A minibinder for a plant 3-oxoacyl-[acyl-carrier-protein] reductase

We begin with a 77-residue minibinder that rests a helix and a beta sheet against 3-oxoacyl-[acyl-carrier-protein] reductase from a flowering plant. All structures here are predicted, and the binding outcomes are computed from them, not measured.

The target, possibly one domain of the enzyme: MVTAGGIKSSLDITEEEFNATLRTNLIGSWLVSKCVCKRMCDAKIEGSVINISSVSGLNRGQFTGAVAYATSKAALDQLTKVMALEMGPYKIRVNSIAPGLFQSQITEQLMGKDWLKNWTIRTVALRTLGTTDPALTSLLRYLIHESSKYITGNIFIVDAGITIPGIPIFSSL

The starting design: MDAKEMLKLLKAVAEAAGFKDFDVELDEDGKVKPDKEIDDDNISVAEVESEDGEKLQMGSFDGKPMNLVFLPKKEEQ

In silico complex, binder last:
């Protein structure tokens, strides 16, 4: 999610803008997860917690102008791993989904641009931009289903391969 | 993901998982149906419950969605 401050050089973002992003994306996520997990532990209720991060917090998913956002999302994925470890004894699973670029996040004006089409073809392994249903909904259905009870502490990258830059060794030929 | 996209995601998952009577769209304040008070003013939970007692939650901070949580049916004690 884009937060206050938007796209801004790392040298120009103010401490206040950086802190606002951290408070929303990181502290907010932690507080919500903490409160929910504590209530589940107190009630002895197992369950599945699914955080929504971003490829922008992963290697090769970063982009210029997003230092606070990308940092907050990387930290959120680390929070997922640590809480999964701690919540394991309570049978509370904690995982993240790291979405890539989806059509719902792109204006129609940008969707028509040749550079975006060319970028998608050159950069995204599956050569497409996703839609949240079914790309995210199918994974979420699995992560809440009992068949996934062995899975915790995982960061699920759903990005059509955008974070795995696919320049074949011979493409420069 | 903004709040609109998270609500759409929650609804799609709830419907696919067999949660009926998804009434999360009823909000007098422009928010999902509030169903749990949590320790802090900044935290709220929107919840959908199945006929079998399973729960699917969306946790929010300052009105912004943060996560999805699934709670299976609590066994009788």

The binder's third strand pairs with a target strand, Leu68 and Phe70 making backbone hydrogen bonds to target Ile50 and Ser48. Its first helix sets Leu9 and Val13 against target Thr137 and Leu140, while binder Ile43, Phe61 and Met66 cover the helix containing target Gly28. We compare each candidate with the incumbent, the best design so far, and every change is in the binder.

The first candidate, Asp2→Glu + Phe61→Ile, ranks far worse. Phe61 spans target Arg23, Gly28 and Leu31, whereas isoleucine keeps only Gly28. A glycine leaves a flat patch on a helix that a ring can cover well. Position 2 merely grazes the target either way, so the lost ring is the likelier cause.

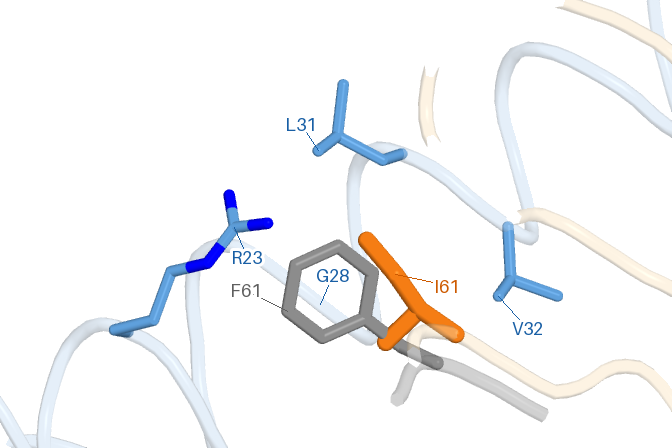
Phe61→Ile beside target Arg23, Gly28 and Leu31, with the old side chain gray, the new one orange and the target's residues blue. Here and below, any dashes link polar atoms that lie close in one sampled model; only those that persist from model to model count as bonds in the text.

With Ala16→Ser + Met66→Lys, predicted affinity increases. Lysine keeps methionine's contacts with target Thr24, Ser29 and Val32, gives up Gly28, and adds a hydrogen bond to the Thr24 backbone. Ser16 has less contact with target Arg141 than alanine had. A long chain with a polar tip plausibly suits position 66, though neither change is tested alone. Both enter the new incumbent.

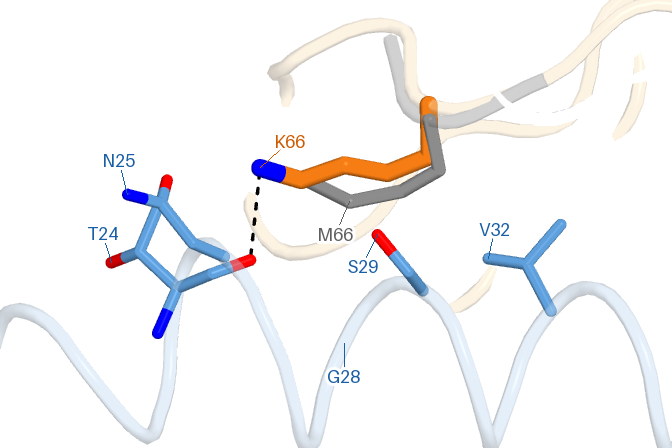
Met66→Lys beside target Thr24, Ser29 and Val32.

Leu9→Ile + Phe19→Met ranks about the same, and the incumbent stays. Isoleucine keeps target Thr137 but trades Leu136 and Leu140 for Thr132, while position 19 loses a faint contact with target Ile144. The helix appears to tolerate some rearrangement of its aliphatic packing.

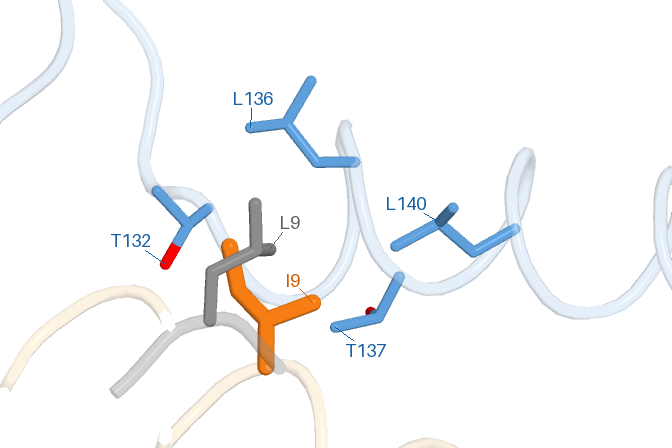
Leu9→Ile among target Thr132, Leu136, Thr137 and Leu140.

For Ile38→Leu + Asp62→Glu + Asn67→Gln, predicted affinity is lower. Leu38 still lies against target Cys35 and Arg39, and Glu62 preserves the salt bridge to target Arg23. Gln67 keeps the hydrogen bond to target Ser33 and even adds one to Asn51. The contacts do not explain this decline.

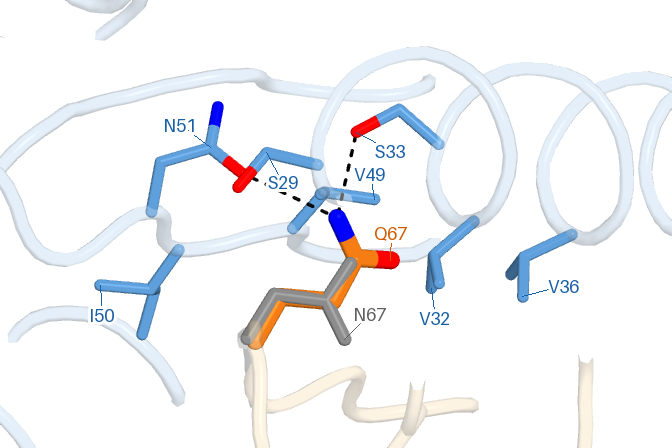
Asn67→Gln near target Val32, Ser33 and Asn51.

Next comes Phe61→Val + Asn67→Arg, which ranks far worse. The binder cannot be placed reliably, so we have no new contacts to read. Possibly valine is too small to replace the ring over target Gly28, or arginine too large to replace the amide beside target Ser33.

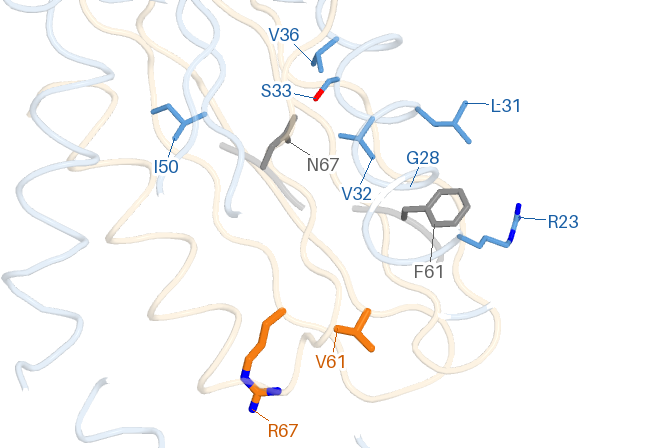
Asn67→Arg + Phe61→Val laid onto the earlier design's pose, near target Gly28, Leu31 and Ser33.

Predicted affinity decreases sharply with Leu56→Met + Phe70→Leu. Leu70 retains the backbone bond to target Ser48 and the contact with Ile144, but Met56 only brushes that isoleucine, where leucine sat against it. Binder Ile38 also loses target Arg39. Poorer hydrophobic cover around target Ile144 may contribute, although these shifts look modest for so large a drop.

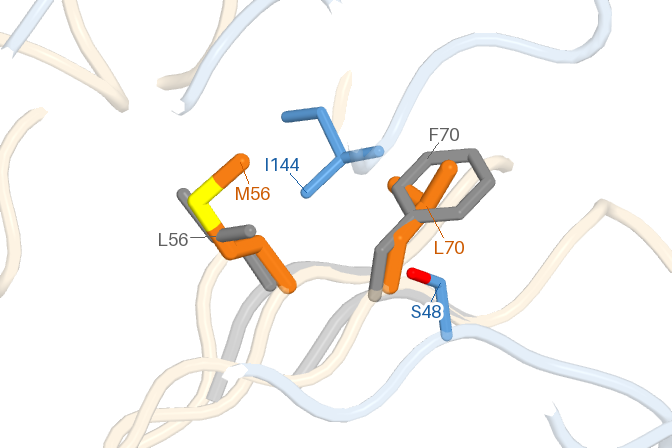
Phe70→Leu + Leu56→Met beside target Ser48 and Ile144.

Phe61→Tyr + Phe70→Ile ranks worse. Tyrosine still covers target Gly28 and Leu31 but no longer Arg23, while Ile70 maintains the strand pairing and the contact with target Ile144. Even an added hydroxyl may disturb the fit at 61, but we cannot separate that from losing the ring at 70.

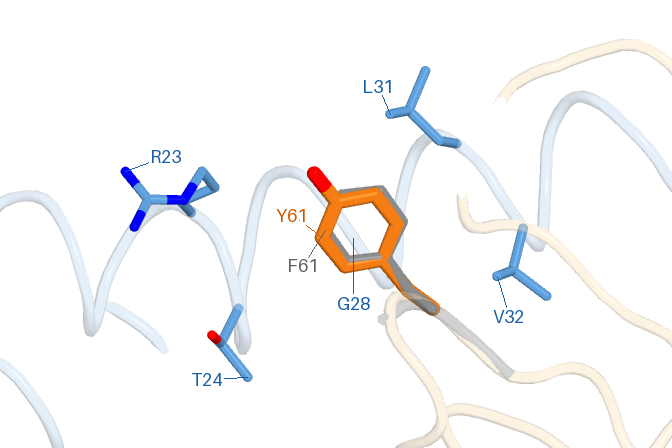
Phe61→Tyr beside target Arg23, Gly28 and Leu31.

Met6→Leu + Asn67→Gln leaves predicted affinity essentially unchanged and is not kept. Leucine meets target Ile52 as methionine did. Gln67 again bonds to target Ser33 and Asn51, while binder Leu68 loses target Leu140. The longer amide seems tolerable, but its extra hydrogen bond brings no evident net gain.

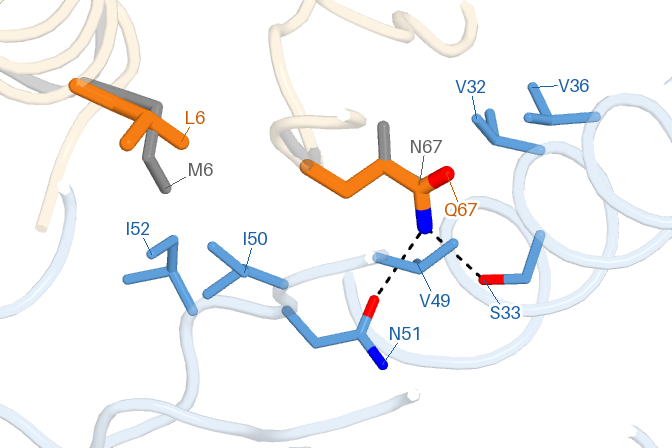
Asn67→Gln + Met6→Leu near target Ser33, Asn51 and Ile52.

Now take Asn42→Tyr + Asn67→Arg, where predicted affinity is much lower. Position 42 only skims target Arg23, before and after. Arg67 loses the hydrogen bond to target Ser33 and makes just glancing contacts nearby. Both candidates carrying this arginine fare very poorly, suggesting that a long, charged side chain fits badly between the target's helix and strand.

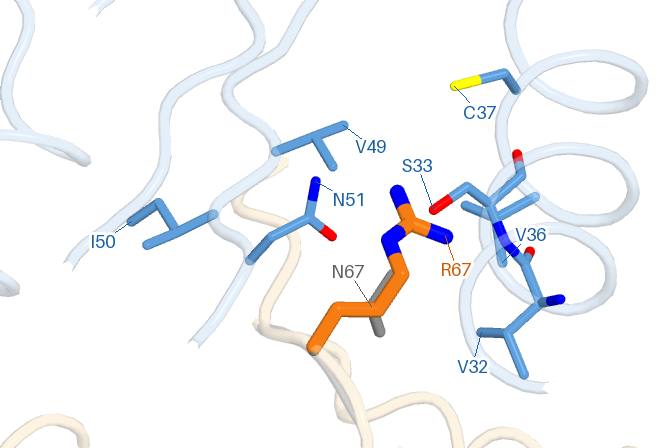
Asn67→Arg near target Val32, Ser33, Ile50 and Asn51.

Gly59→Trp + Lys66→Asn + Leu68→Ile ranks about level with the incumbent, which stays. Tryptophan reaches target Val32, Cys35 and Val36, where glycine offered almost nothing. Asn66 keeps the bond to the target Thr24 backbone and adds one to Ser29, and Ile68 preserves leucine's contacts. Either the additions are worth little or hidden costs offset them.

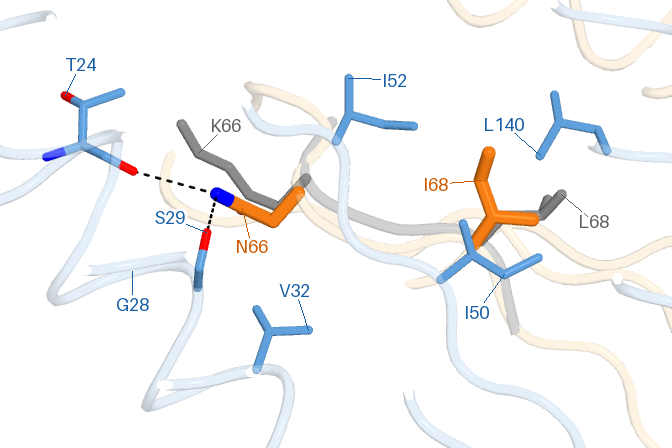
Lys66→Asn + Leu68→Ile near target Thr24, Ser29, Ile50 and Leu140.

With Leu9→Phe + Leu71→Pro, predicted affinity decreases steeply. No dependable binding arrangement emerges. Phenylalanine may crowd the spot leucine occupies among target Leu136, Thr137 and Leu140. Proline, which lacks a backbone NH, may distort the pairing strand, and it replaces a leucine that rests on target Met40 and Ile45. Either change could be responsible.

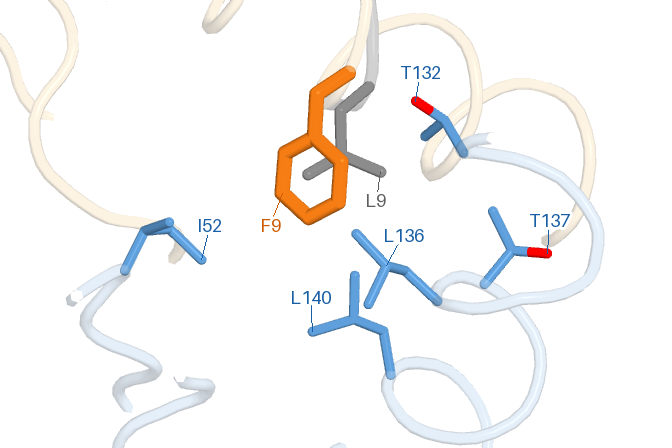
Leu9→Phe among target Leu136, Thr137 and Leu140.

Gln57→Leu + Phe61→Leu + Leu68→Ile ranks worse. Position 57 remains at the fringe of target Val36, and Ile68 keeps its partners, target Ile50 and Leu140. Leu61, like isoleucine earlier, holds target Gly28 but loses Arg23 and Leu31. This again points to the breadth of the phenyl ring.

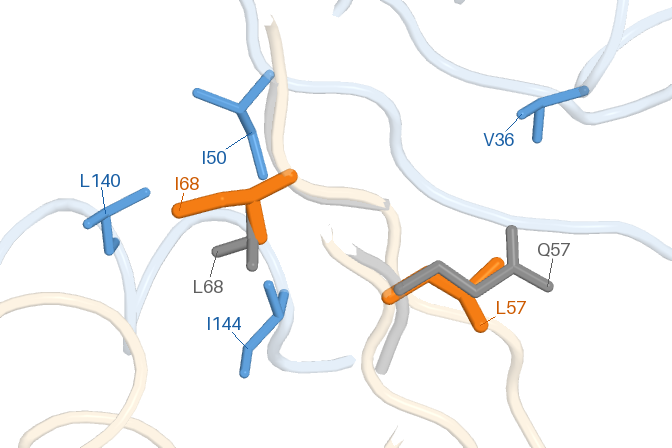
Leu68→Ile + Gln57→Leu near target Val36, Ile50 and Leu140.

Predicted affinity is lower for Met1→Arg + Ala12→Val + Lys66→Met. Arg1 gives up methionine's backbone hydrogen bond to target Tyr69 and its contact with Pro99, while Val12 sits more fully against target Asp133 and Thr137. Restoring Met66 removes the bond to target Thr24. That fits a preference for a donor at 66, though the losses at position 1 could matter too.

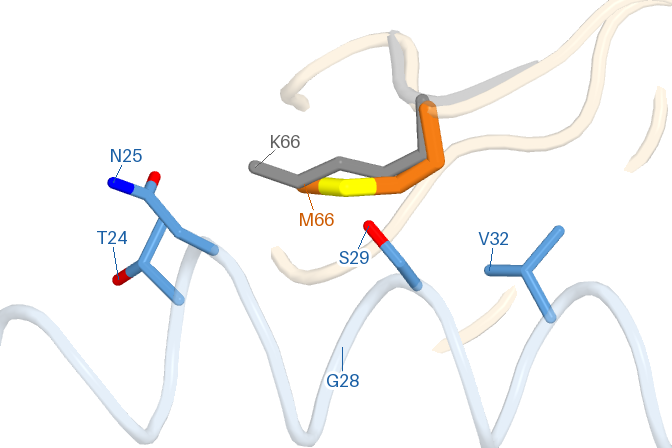
Lys66→Met beside target Thr24, Gly28, Ser29 and Val32.

Leu10→Met + Asp35→Asn + Asp62→Glu ranks better, and all three changes carry forward. Positions 10 and 35 make no lasting target contact in either form, and position 62 keeps its salt bridge to target Arg23. Binder Ile38 actually loses target Cys35. Glutamate's longer reach or effects within the binder might help, but Glu62 also appeared in a losing candidate, and the contacts leave the gain unexplained.

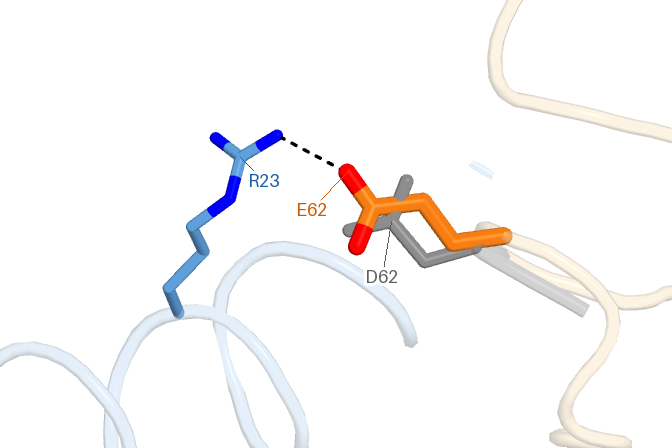
Asp62→Glu beside target Arg23.

Against this incumbent, Leu9→Ile + Ile38→Leu has about the same predicted affinity and is not adopted. Ile9 again exchanges target Leu136 and Leu140 for Thr132, and Leu38 leans on target Arg39 as isoleucine did. Both sites seem to accept either isomer here.

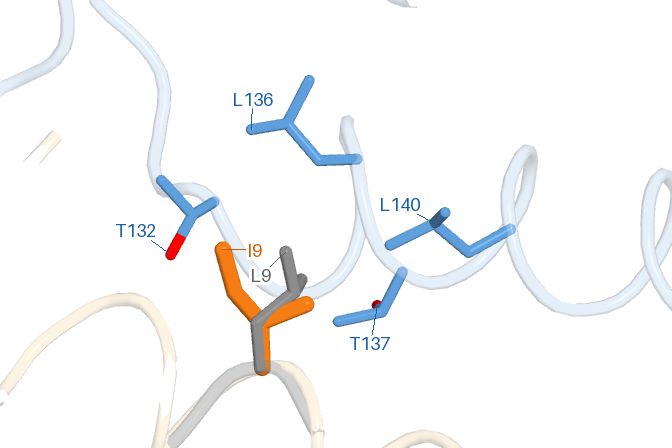
Leu9→Ile near target Thr132, Leu136, Thr137 and Leu140.

The best design overall therefore carries Leu10→Met + Ala16→Ser + Asp35→Asn + Asp62→Glu + Met66→Lys. It ranks far better than the start, and its interface is predicted with confidence.

Its sequence: MDAKEMLKLMKAVAESAGFKDFDVELDEDGKVKPNKEIDDDNISVAEVESEDGEKLQMGSFEGKPKNLVFLPKKEEQ

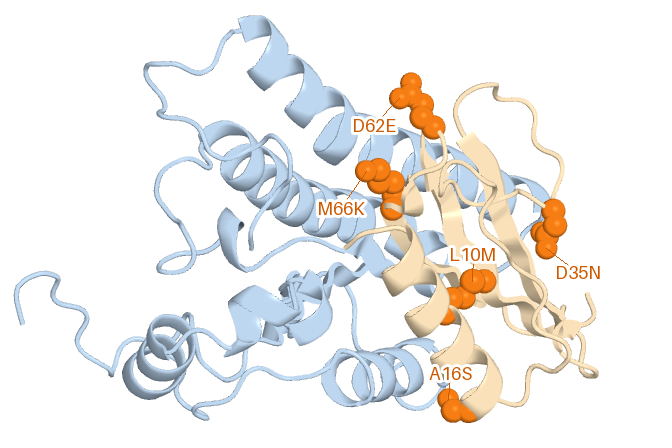
The final complex, with the target pale blue, the binder pale orange and the side chains that differ from the start as orange spheres.

So what does this target want? The predictions favor a binder strand paired through positions 68 and 70 with target Ile50 and Ser48, surrounded by hydrophobic side chains: Val69 and Leu71 on the strand, Phe70 and Leu56 near target Ile144, and aliphatic residues at helix positions 9 and 13. Along the helix containing target Gly28, they favor phenylalanine at binder position 61, an acid at 62 facing target Arg23, and a hydrogen-bond donor such as lysine at 66 for the target Thr24 backbone. Position 67 appears best left as a neutral amide.

Because the changes always come in groups, these preferences remain inferences. With that caution, the predictions argue against replacing Phe61 or Phe70, putting arginine at 67, or combining a bulky ring at 9 with proline at 71, and they do not reliably reward simply adding contacts.